Researcher: The target is a MoaD/ThiS family protein from a Candidatus Bathyarchaeota archaeon: MKIKVVYLGVVRHKVGKKEEEYELAEGSLVRDLLSRIVEAHGELKGIINGEGESPVDPTLIATLNNSIINLNSGSKIKLRNGDVLTLMTVIGGG

The starting design is a 65-residue minibinder: SEEKIREVKMLTRLDGIVTRMIDRIIEEAGEPSKEDLEDIKNDADMFAHWHRVLKKIVGELIAAQ

The predicted pose of the binder on its target:
């Protein structure tokens, strides 16, 4: 199945792309997609999935098909063909 | 629920995004570089995405009536 990943904010700067498409096995979970993203873009490792127990950068915001998800508790969400995951980091304001 | 509270709190980020876009436009009004224009586009894309998220949240609240 094919999943689109959209990169916004600081994440777009780190990746150097607006979006990418990933091909995953049917029945794959959000965490499987996150592993593929970190494998392709090692620079996102500290943001998406930190080493050791540092899971997700708390400033990272993720949506699945425009619904906000928590990447830790939502990592077991089953993906479907044509799903869109958007990753963004809004740093600075606050 | 806590997820709904988190979703509402994230809407406050929309104001910060708009403010940052305005500041960038004002800062670059005279001499925007290619990188500055890409940053403005990036912020615009984030605003557009938040708008879609907001519409979905509102639609879900209406449907729950």
């Amino acid at each position: 199945m094919k999943i689109k990943v959209v990169y916004l904010g600081v994440v777009r700067h780190k990746v150097g792309k607006k979006e990418e498409e990933y091909e995953l096995a049917e029945g794959s979970l959000v965490r499987d997609l996150l592993s593929r993203i970190v494998e392709a873009h090692g620079e996102l490792k500290g943001i998406i999935n930190g080493e050791g127990e540092s899971p997700v950068d708390p400033t990272l915001i993720a949506t699945l098909n425009n619904s906000i998800i928590n990447l830790n508790s939502g990592s077991k969400i089953k993906l479907r063909n044509g799903d869109v995951l958007t990753l963004m980091t809004v740093i600075g304001g606050g | 629920s806590e997820e709904k509270i988190r979703e509402v709190k994230m809407l406050t980020r929309l104001d910060g995004i708009v403010t940052r876009m305005i500041d960038r436009i004002i800062e670059e009004a005279g001499e925007p570089s290619k990188e500055d224009l890409e940053d403005i586009k990036n912020d615009a894309d984030m605003f557009a995405h938040w708008h879609r998220v907001l519409k979905k949240i509102v639609g879900e609240l209406i449907a729950a009536q």

How does it sit?

Modeller: All structures and outcomes here are computed predictions, so real binding may differ. The binder's second helix makes most of the contact. Its Asp39, Asn42 and Asp45 meet target His13, Gly9 and Arg12, while its Lys41 lies near target Lys18. Binder Met46, His49, Trp50 and Val53 cover a patch including target Leu8, Ile61, Thr63, Ile68 and Met88, and binder Lys56 reaches the target's Asn65 to Ser67 loop. The first helix adds packing through Glu7, Met10 and Ile17.

Researcher: Call the best design so far the parent. What does the replacement I57K do?

Modeller: It is predicted to be harmless, and the parent stays. Neither isoleucine nor lysine at this second-helix position keeps contact with the target.

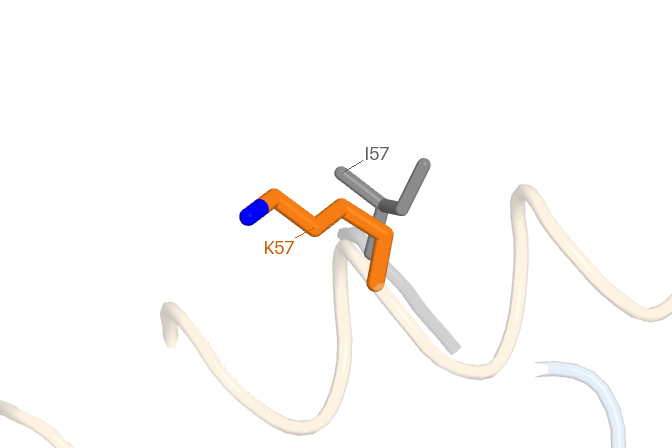
I57K is shown with the old side chain gray and the new one orange; target residues, blue in close-ups, are too distant to appear. Here and below, any dashes link polar atoms that lie close in one sampled model; the text counts only contacts that most of the models share.

Researcher: And W50L?

Modeller: This design is superior by the score and becomes the parent. Tryptophan lies against target Ile61 and Met88, whereas leucine touches only Met88. A smaller hydrophobic side chain may let the helix settle more comfortably on these strands.

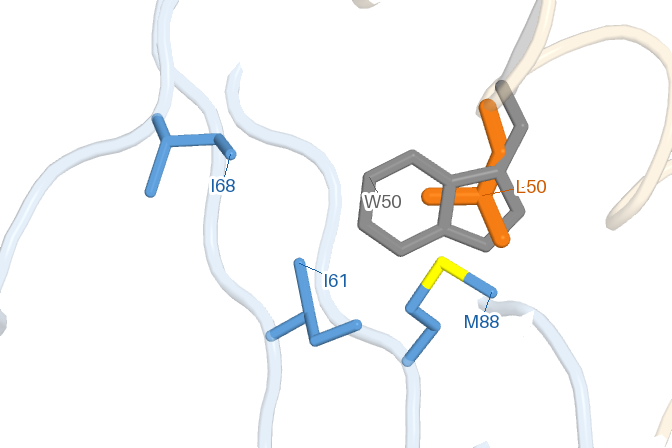
W50L is shown with target Ile61, Ile68 and Met88.

Researcher: What about its neighbour, H51D?

Modeller: The replacement is predicted to be harmful and is dropped. Binder His51 has no lasting target contact, yet with aspartate the binder cannot be placed reliably. The contacts don't explain this, though aspartate's poor fit in helices could matter.

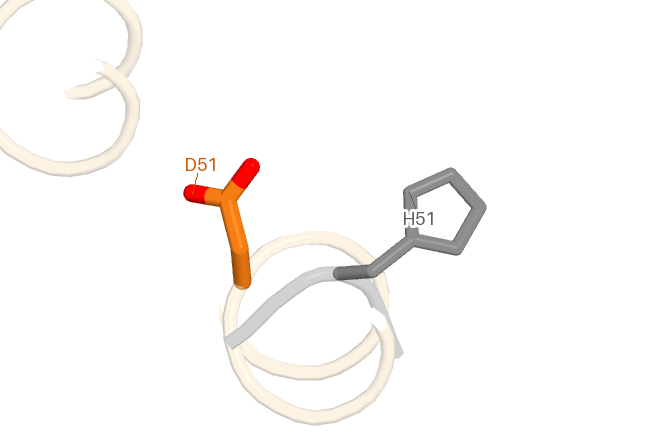
H51D is laid onto the parent's pose, with no target residue nearby.

Researcher: How do D45A, L50F and R52K fare together?

Modeller: The design is inferior by the score. In the parent, Asp45 forms a salt bridge with target Arg12, Leu50 rests on target Met88, and Arg52 grazes target Asn66. The variant has no dependable pose. Losing the charge pair or restoring bulk at position 50 could be responsible, but the effects cannot be separated.

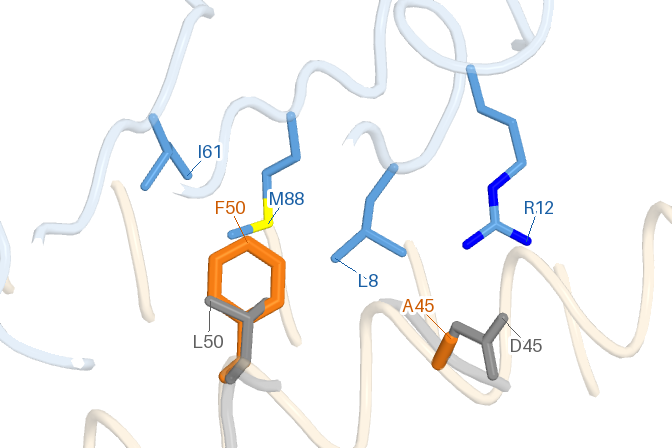
L50F and D45A are shown with target Leu8, Arg12, Ile61 and Met88.

Researcher: What happens with P32L?

Modeller: The score is essentially unchanged, so proline stays. This position is in the binder's loop, where neither residue engages the target.

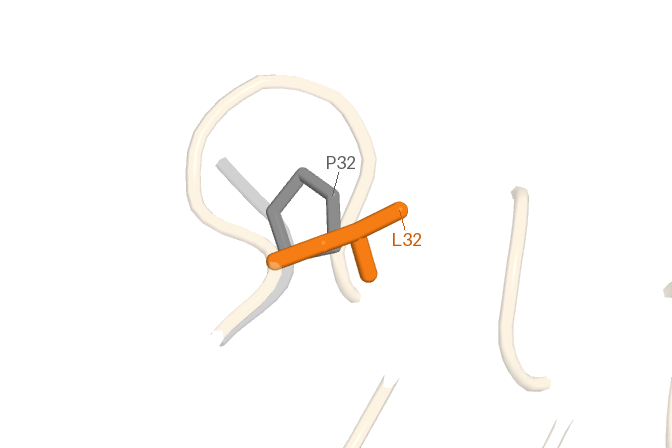
P32L is shown with no target residue close enough to draw.

Researcher: And D15M with F47Y?

Modeller: That design is far superior by the score, and both replacements carry forward. Neither position, in the first and second helix respectively, holds a target contact before or after. Elsewhere, binder Leu14 gains packing on target Ile61, while binder Met10 leaves target Ile68 and binder Arg13 leaves target Ile61 and Val90. The first helix may be sitting differently, though neither replacement can be credited alone.

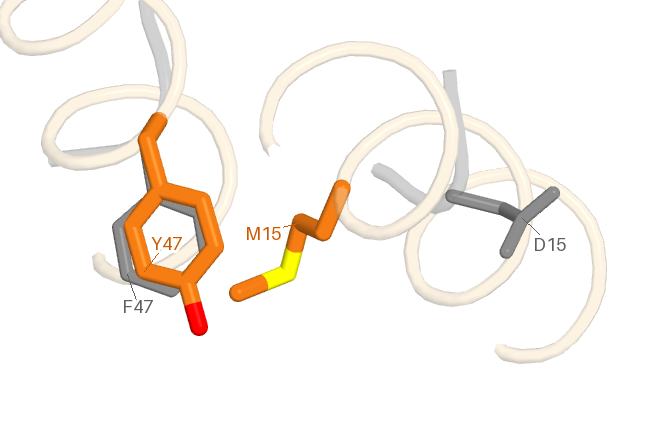
D15M and F47Y are shown without any nearby target residue.

Researcher: What comes of E7V, M21I and N42A?

Modeller: Together they are predicted to be very harmful. The parent's Glu7 leans on target Ile68 and its Met21 on target Val90. Its Asn42 fits against target Gly9 and Arg12, hydrogen-bonding to the glycine's backbone. An alanine side chain cannot make that bond, but with three changes and no trustworthy pose, this is only one possible cause.

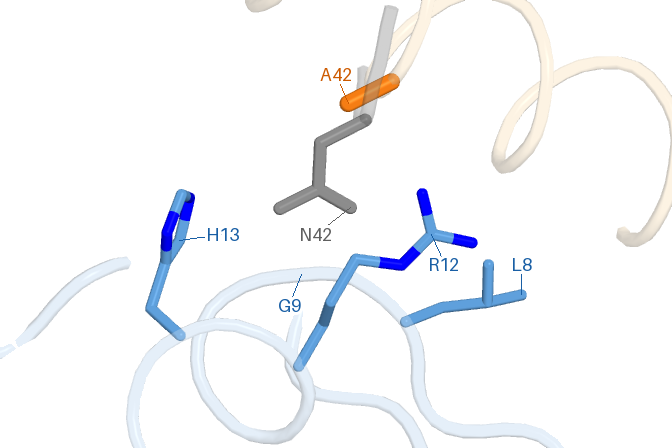
N42A is shown with target Leu8, Gly9, Arg12 and His13.

Researcher: How about M46Y, R52S and K56F?

Modeller: By the score, this design is far inferior. Binder Met46 spans target Leu8, Gly9, Met88 and Val90, and tyrosine loses Val90. Position 52 still only brushes target Asn66. Phenylalanine at 56 keeps packing on Asn66 but gives up lysine's hydrogen bonds to target Ser67 and the Asn65 backbone. Binder Asn42, Asp45 and His49 also lose some packing, suggesting a disturbance along the helix.

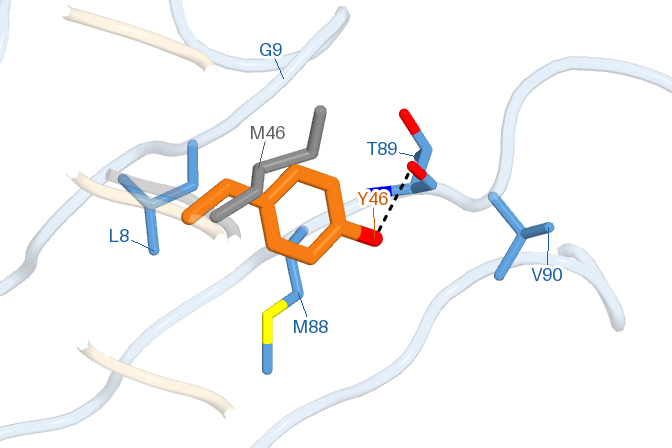
M46Y is shown with target Leu8, Gly9, Met88, Thr89 and Val90.

Researcher: And M21K, P32L and M46H?

Modeller: The combination is predicted to be strongly harmful. Binder Lys21 trades packing on target Val90 for a hydrogen bond to its backbone, and the loop position still makes no contact. Binder His46 keeps target Leu8, Met88 and Val90 but misses Gly9. Binder Ile17 gains target Val90, while binder His49 loses packing on target Thr63. A polar ring may suit the hydrophobic patch less well than flexible methionine, though that change is not isolated.

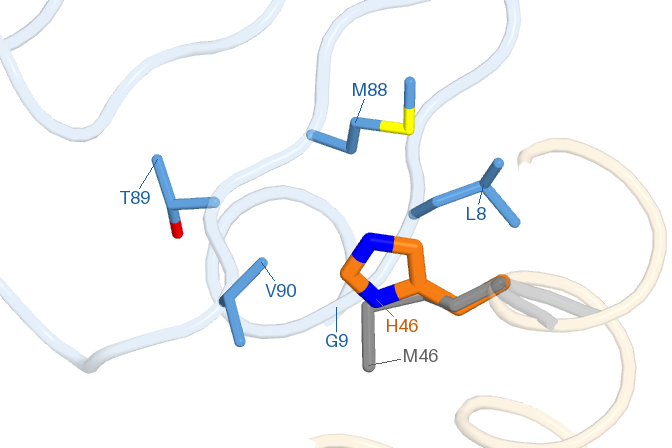
M46H is shown beside target Leu8, Gly9, Met88, Thr89 and Val90.

Researcher: What does K56E do alone?

Modeller: It leaves the design inferior by the score. Glutamate still lies against target Asn66, but the hydrogen bonds to target Ser67 and the Asn65 backbone disappear. This loop probably prefers a hydrogen-bond donor, which lysine is and a carboxylate is not.

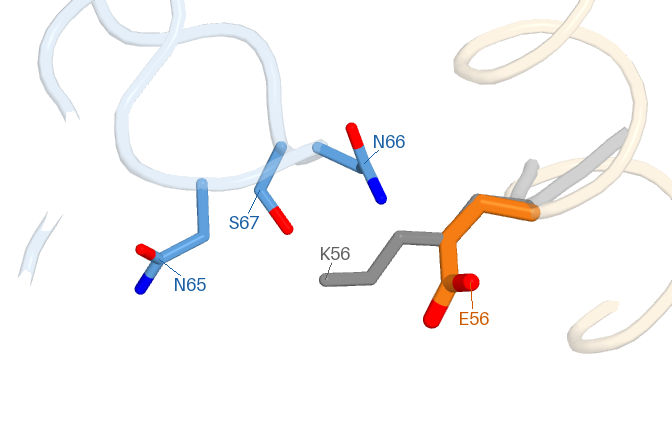
K56E is shown with target Asn65, Asn66 and Ser67.

Researcher: What about V18L, R52H and V53E?

Modeller: These are predicted to be very harmful as a set. In the parent, Val18 touches target Val90, Arg52 skims target Asn66, and Val53 sits against target Asn66 and Ile68. The variant's placement is too uncertain to give contacts. Putting a charge against Ile68 is a plausible cost, but the other replacements may contribute.

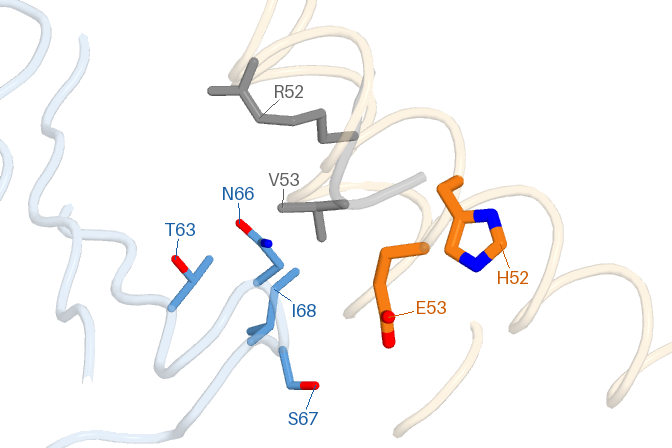
V53E and R52H are shown with target Thr63, Asn66, Ser67 and Ile68.

Researcher: And I5T with P32L?

Modeller: The result is far inferior by the score. Neither position has a steady target contact in the parent, and no reliable pose emerges, so contacts offer no explanation. Since P32L alone is harmless on an earlier parent, suspicion falls on I5T or the pairing, perhaps through destabilising the first helix.

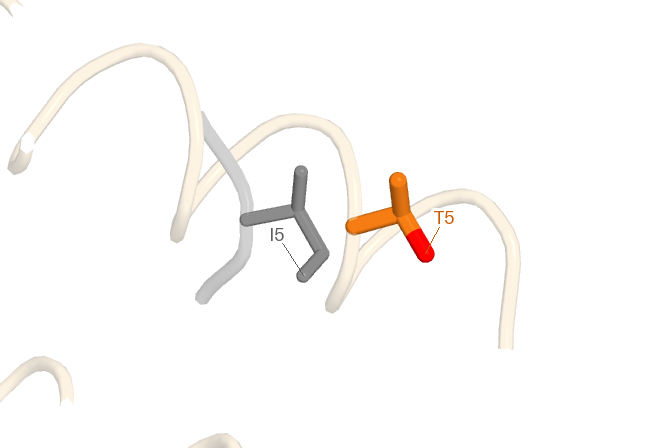
I5T is laid onto the parent's pose, with no target residue in range.

Researcher: How does M46I fare?

Modeller: On its own it is predicted to be very harmful. Isoleucine keeps only target Gly9, losing Leu8, Met88 and Val90. Binder Asp39 also loses its hydrogen bond to target His13, and binder Asn42 and Asp45 lose packing on target Gly9 and Arg12 respectively. Hydrophobicity alone seems insufficient: methionine's long, unbranched chain apparently fits in a way that isoleucine and the rings do not.

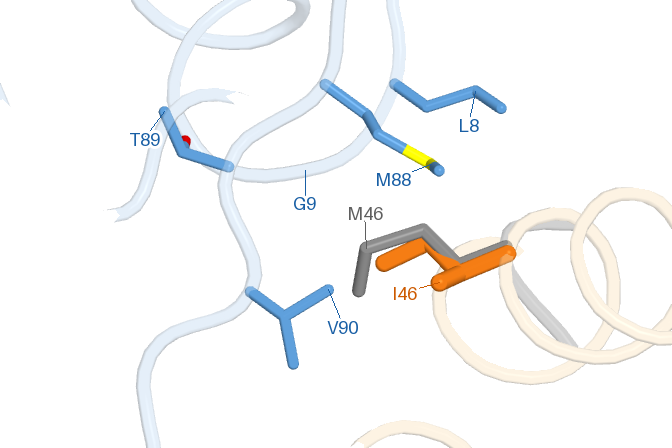
M46I is shown among target Leu8, Gly9, Met88, Thr89 and Val90.

Researcher: What follows from M21D, K41D and A44S?

Modeller: Together they are predicted to be helpful, and this design becomes the parent. Binder Lys41 has no steady contact in the outgoing parent, whereas Asp41 forms salt bridges with target Arg12 and Lys18. Position 21 gives up its packing on target Val90, and position 44 makes no contact either way. Matching the target's positive charges is the likeliest explanation, although K41D is not isolated.

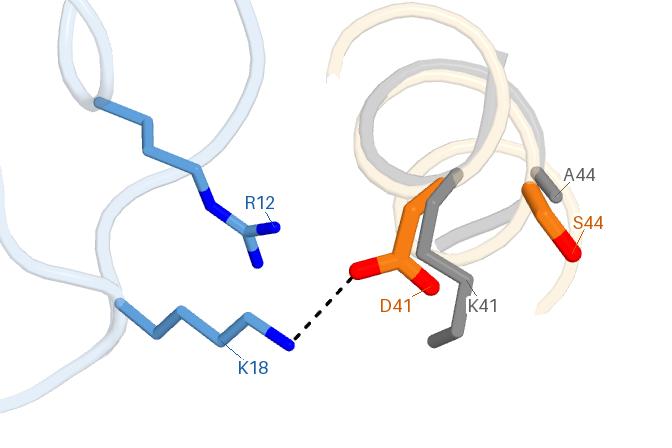
K41D and A44S are shown with target Arg12 and Lys18.

Researcher: And V18Y with D41Y?

Modeller: The score makes this design inferior to the new parent. Binder Val18 only grazes target Val90, while Tyr18 lies against target Ile91 and hydrogen-bonds to its backbone. Binder Tyr41 rests on target Lys18 but forfeits both salt bridges. Binder Asn42 swaps its hold on target Gly9 for a hydrogen bond to target Arg12, binder Asp45 gains target Leu8, and binder Asp39 loses target His13. The new contacts apparently fail to repay those lost.

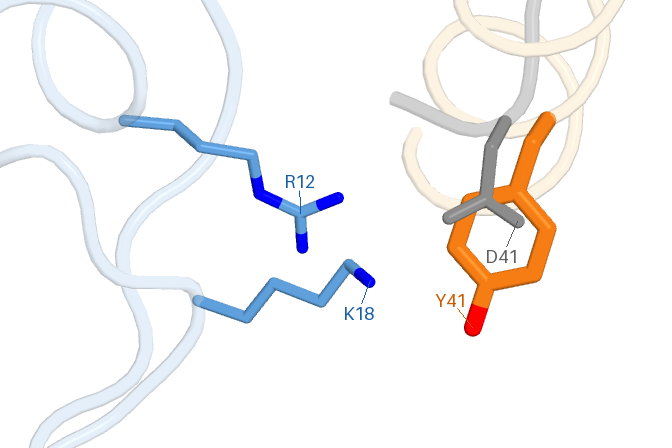
D41Y is shown with target Arg12 and Lys18.

Researcher: What about D41E?

Modeller: It is predicted to be harmless, with no gain, so aspartate stays. Glutamate keeps the salt bridge to target Lys18 but not the one to Arg12, suggesting that an acid paired with Lys18 is enough.

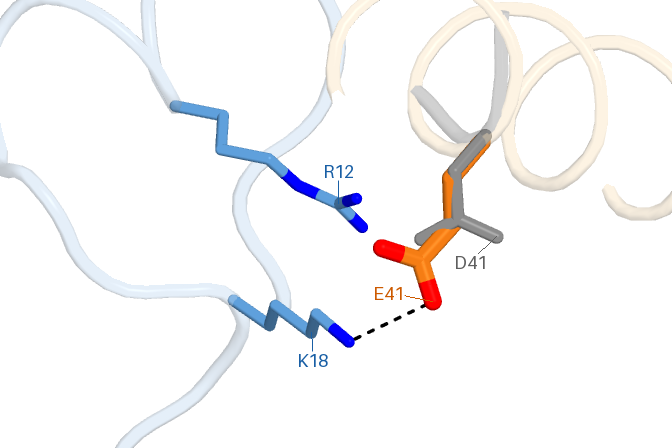
D41E is shown beside target Arg12 and Lys18.

Researcher: How does K56H compare?

Modeller: It is about level with the parent by the score and is not adopted. Histidine loses the bond to the target's Asn65 backbone but keeps the Asn66 packing and the Ser67 hydrogen bond, while binder His49 gains packing on target Met88. Set beside glutamate, this suggests that the Ser67 bond is the one worth preserving.

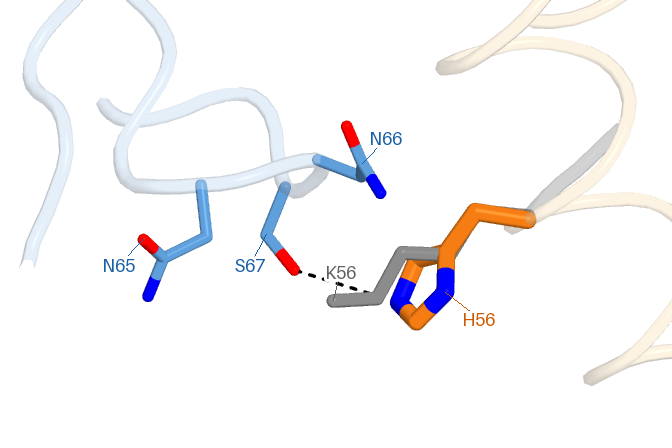
K56H is shown with target Asn65, Asn66 and Ser67.

Researcher: And E35K?

Modeller: This charge reversal is predicted to be harmless, and the parent stands. Position 35, early in the second helix, has no lasting target contact with either side chain.

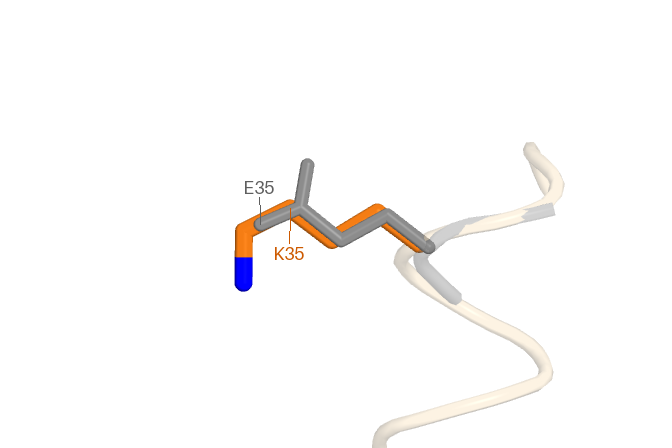
E35K is shown with no target residue near enough to appear.

Researcher: Which design is best overall?

Modeller: The one carrying D15M, M21D, K41D, A44S, F47Y and W50L. It is far superior to the start by the score, and its interface is predicted with confidence: SEEKIREVKMLTRLMGIVTRDIDRIIEEAGEPSKEDLEDIDNDSDMYAHLHRVLKKIVGELIAAQ

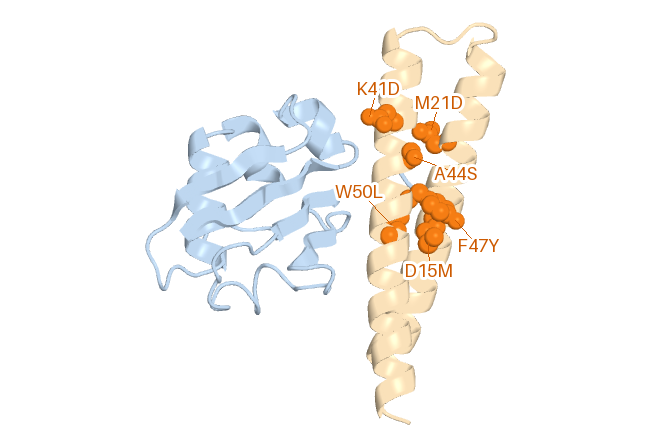
The final complex is shown with the target pale blue, the binder pale orange, and side chains that differ from the start as orange spheres.

Researcher: What does this target want from a binder?

Modeller: The predictions favor a helix with a hydrophobic middle and polar contacts on either side. In the middle, they favor methionine at binder position 46 across target Leu8, Gly9, Met88 and Val90, and leucine over tryptophan at 50. Binder His49 hydrogen-bonds to target Thr63, Val53 covers target Ile68, and Leu14 meets target Ile61 and Val90, though none of these three is varied alone.

On one side, the favored designs offer acids at 41 and 45 to the target's Arg12 and Lys18 patch, with binder Asn42 bonding to the target's Gly9 backbone and Asp39 to target His13. On the other, they offer lysine or histidine at 56 to target Ser67.

The predictions argue against isoleucine at 46, glutamate at 56 and aspartate at 51. Evidence from combined replacements, which is less direct, also disfavors rings at 46, glutamate at 53 and removing the side-chain bonds at 41, 42 or 45. Positions without target contacts deserve care too: Met15 with Tyr47 brings a large predicted gain, and Thr5 with Leu32 a large predicted loss.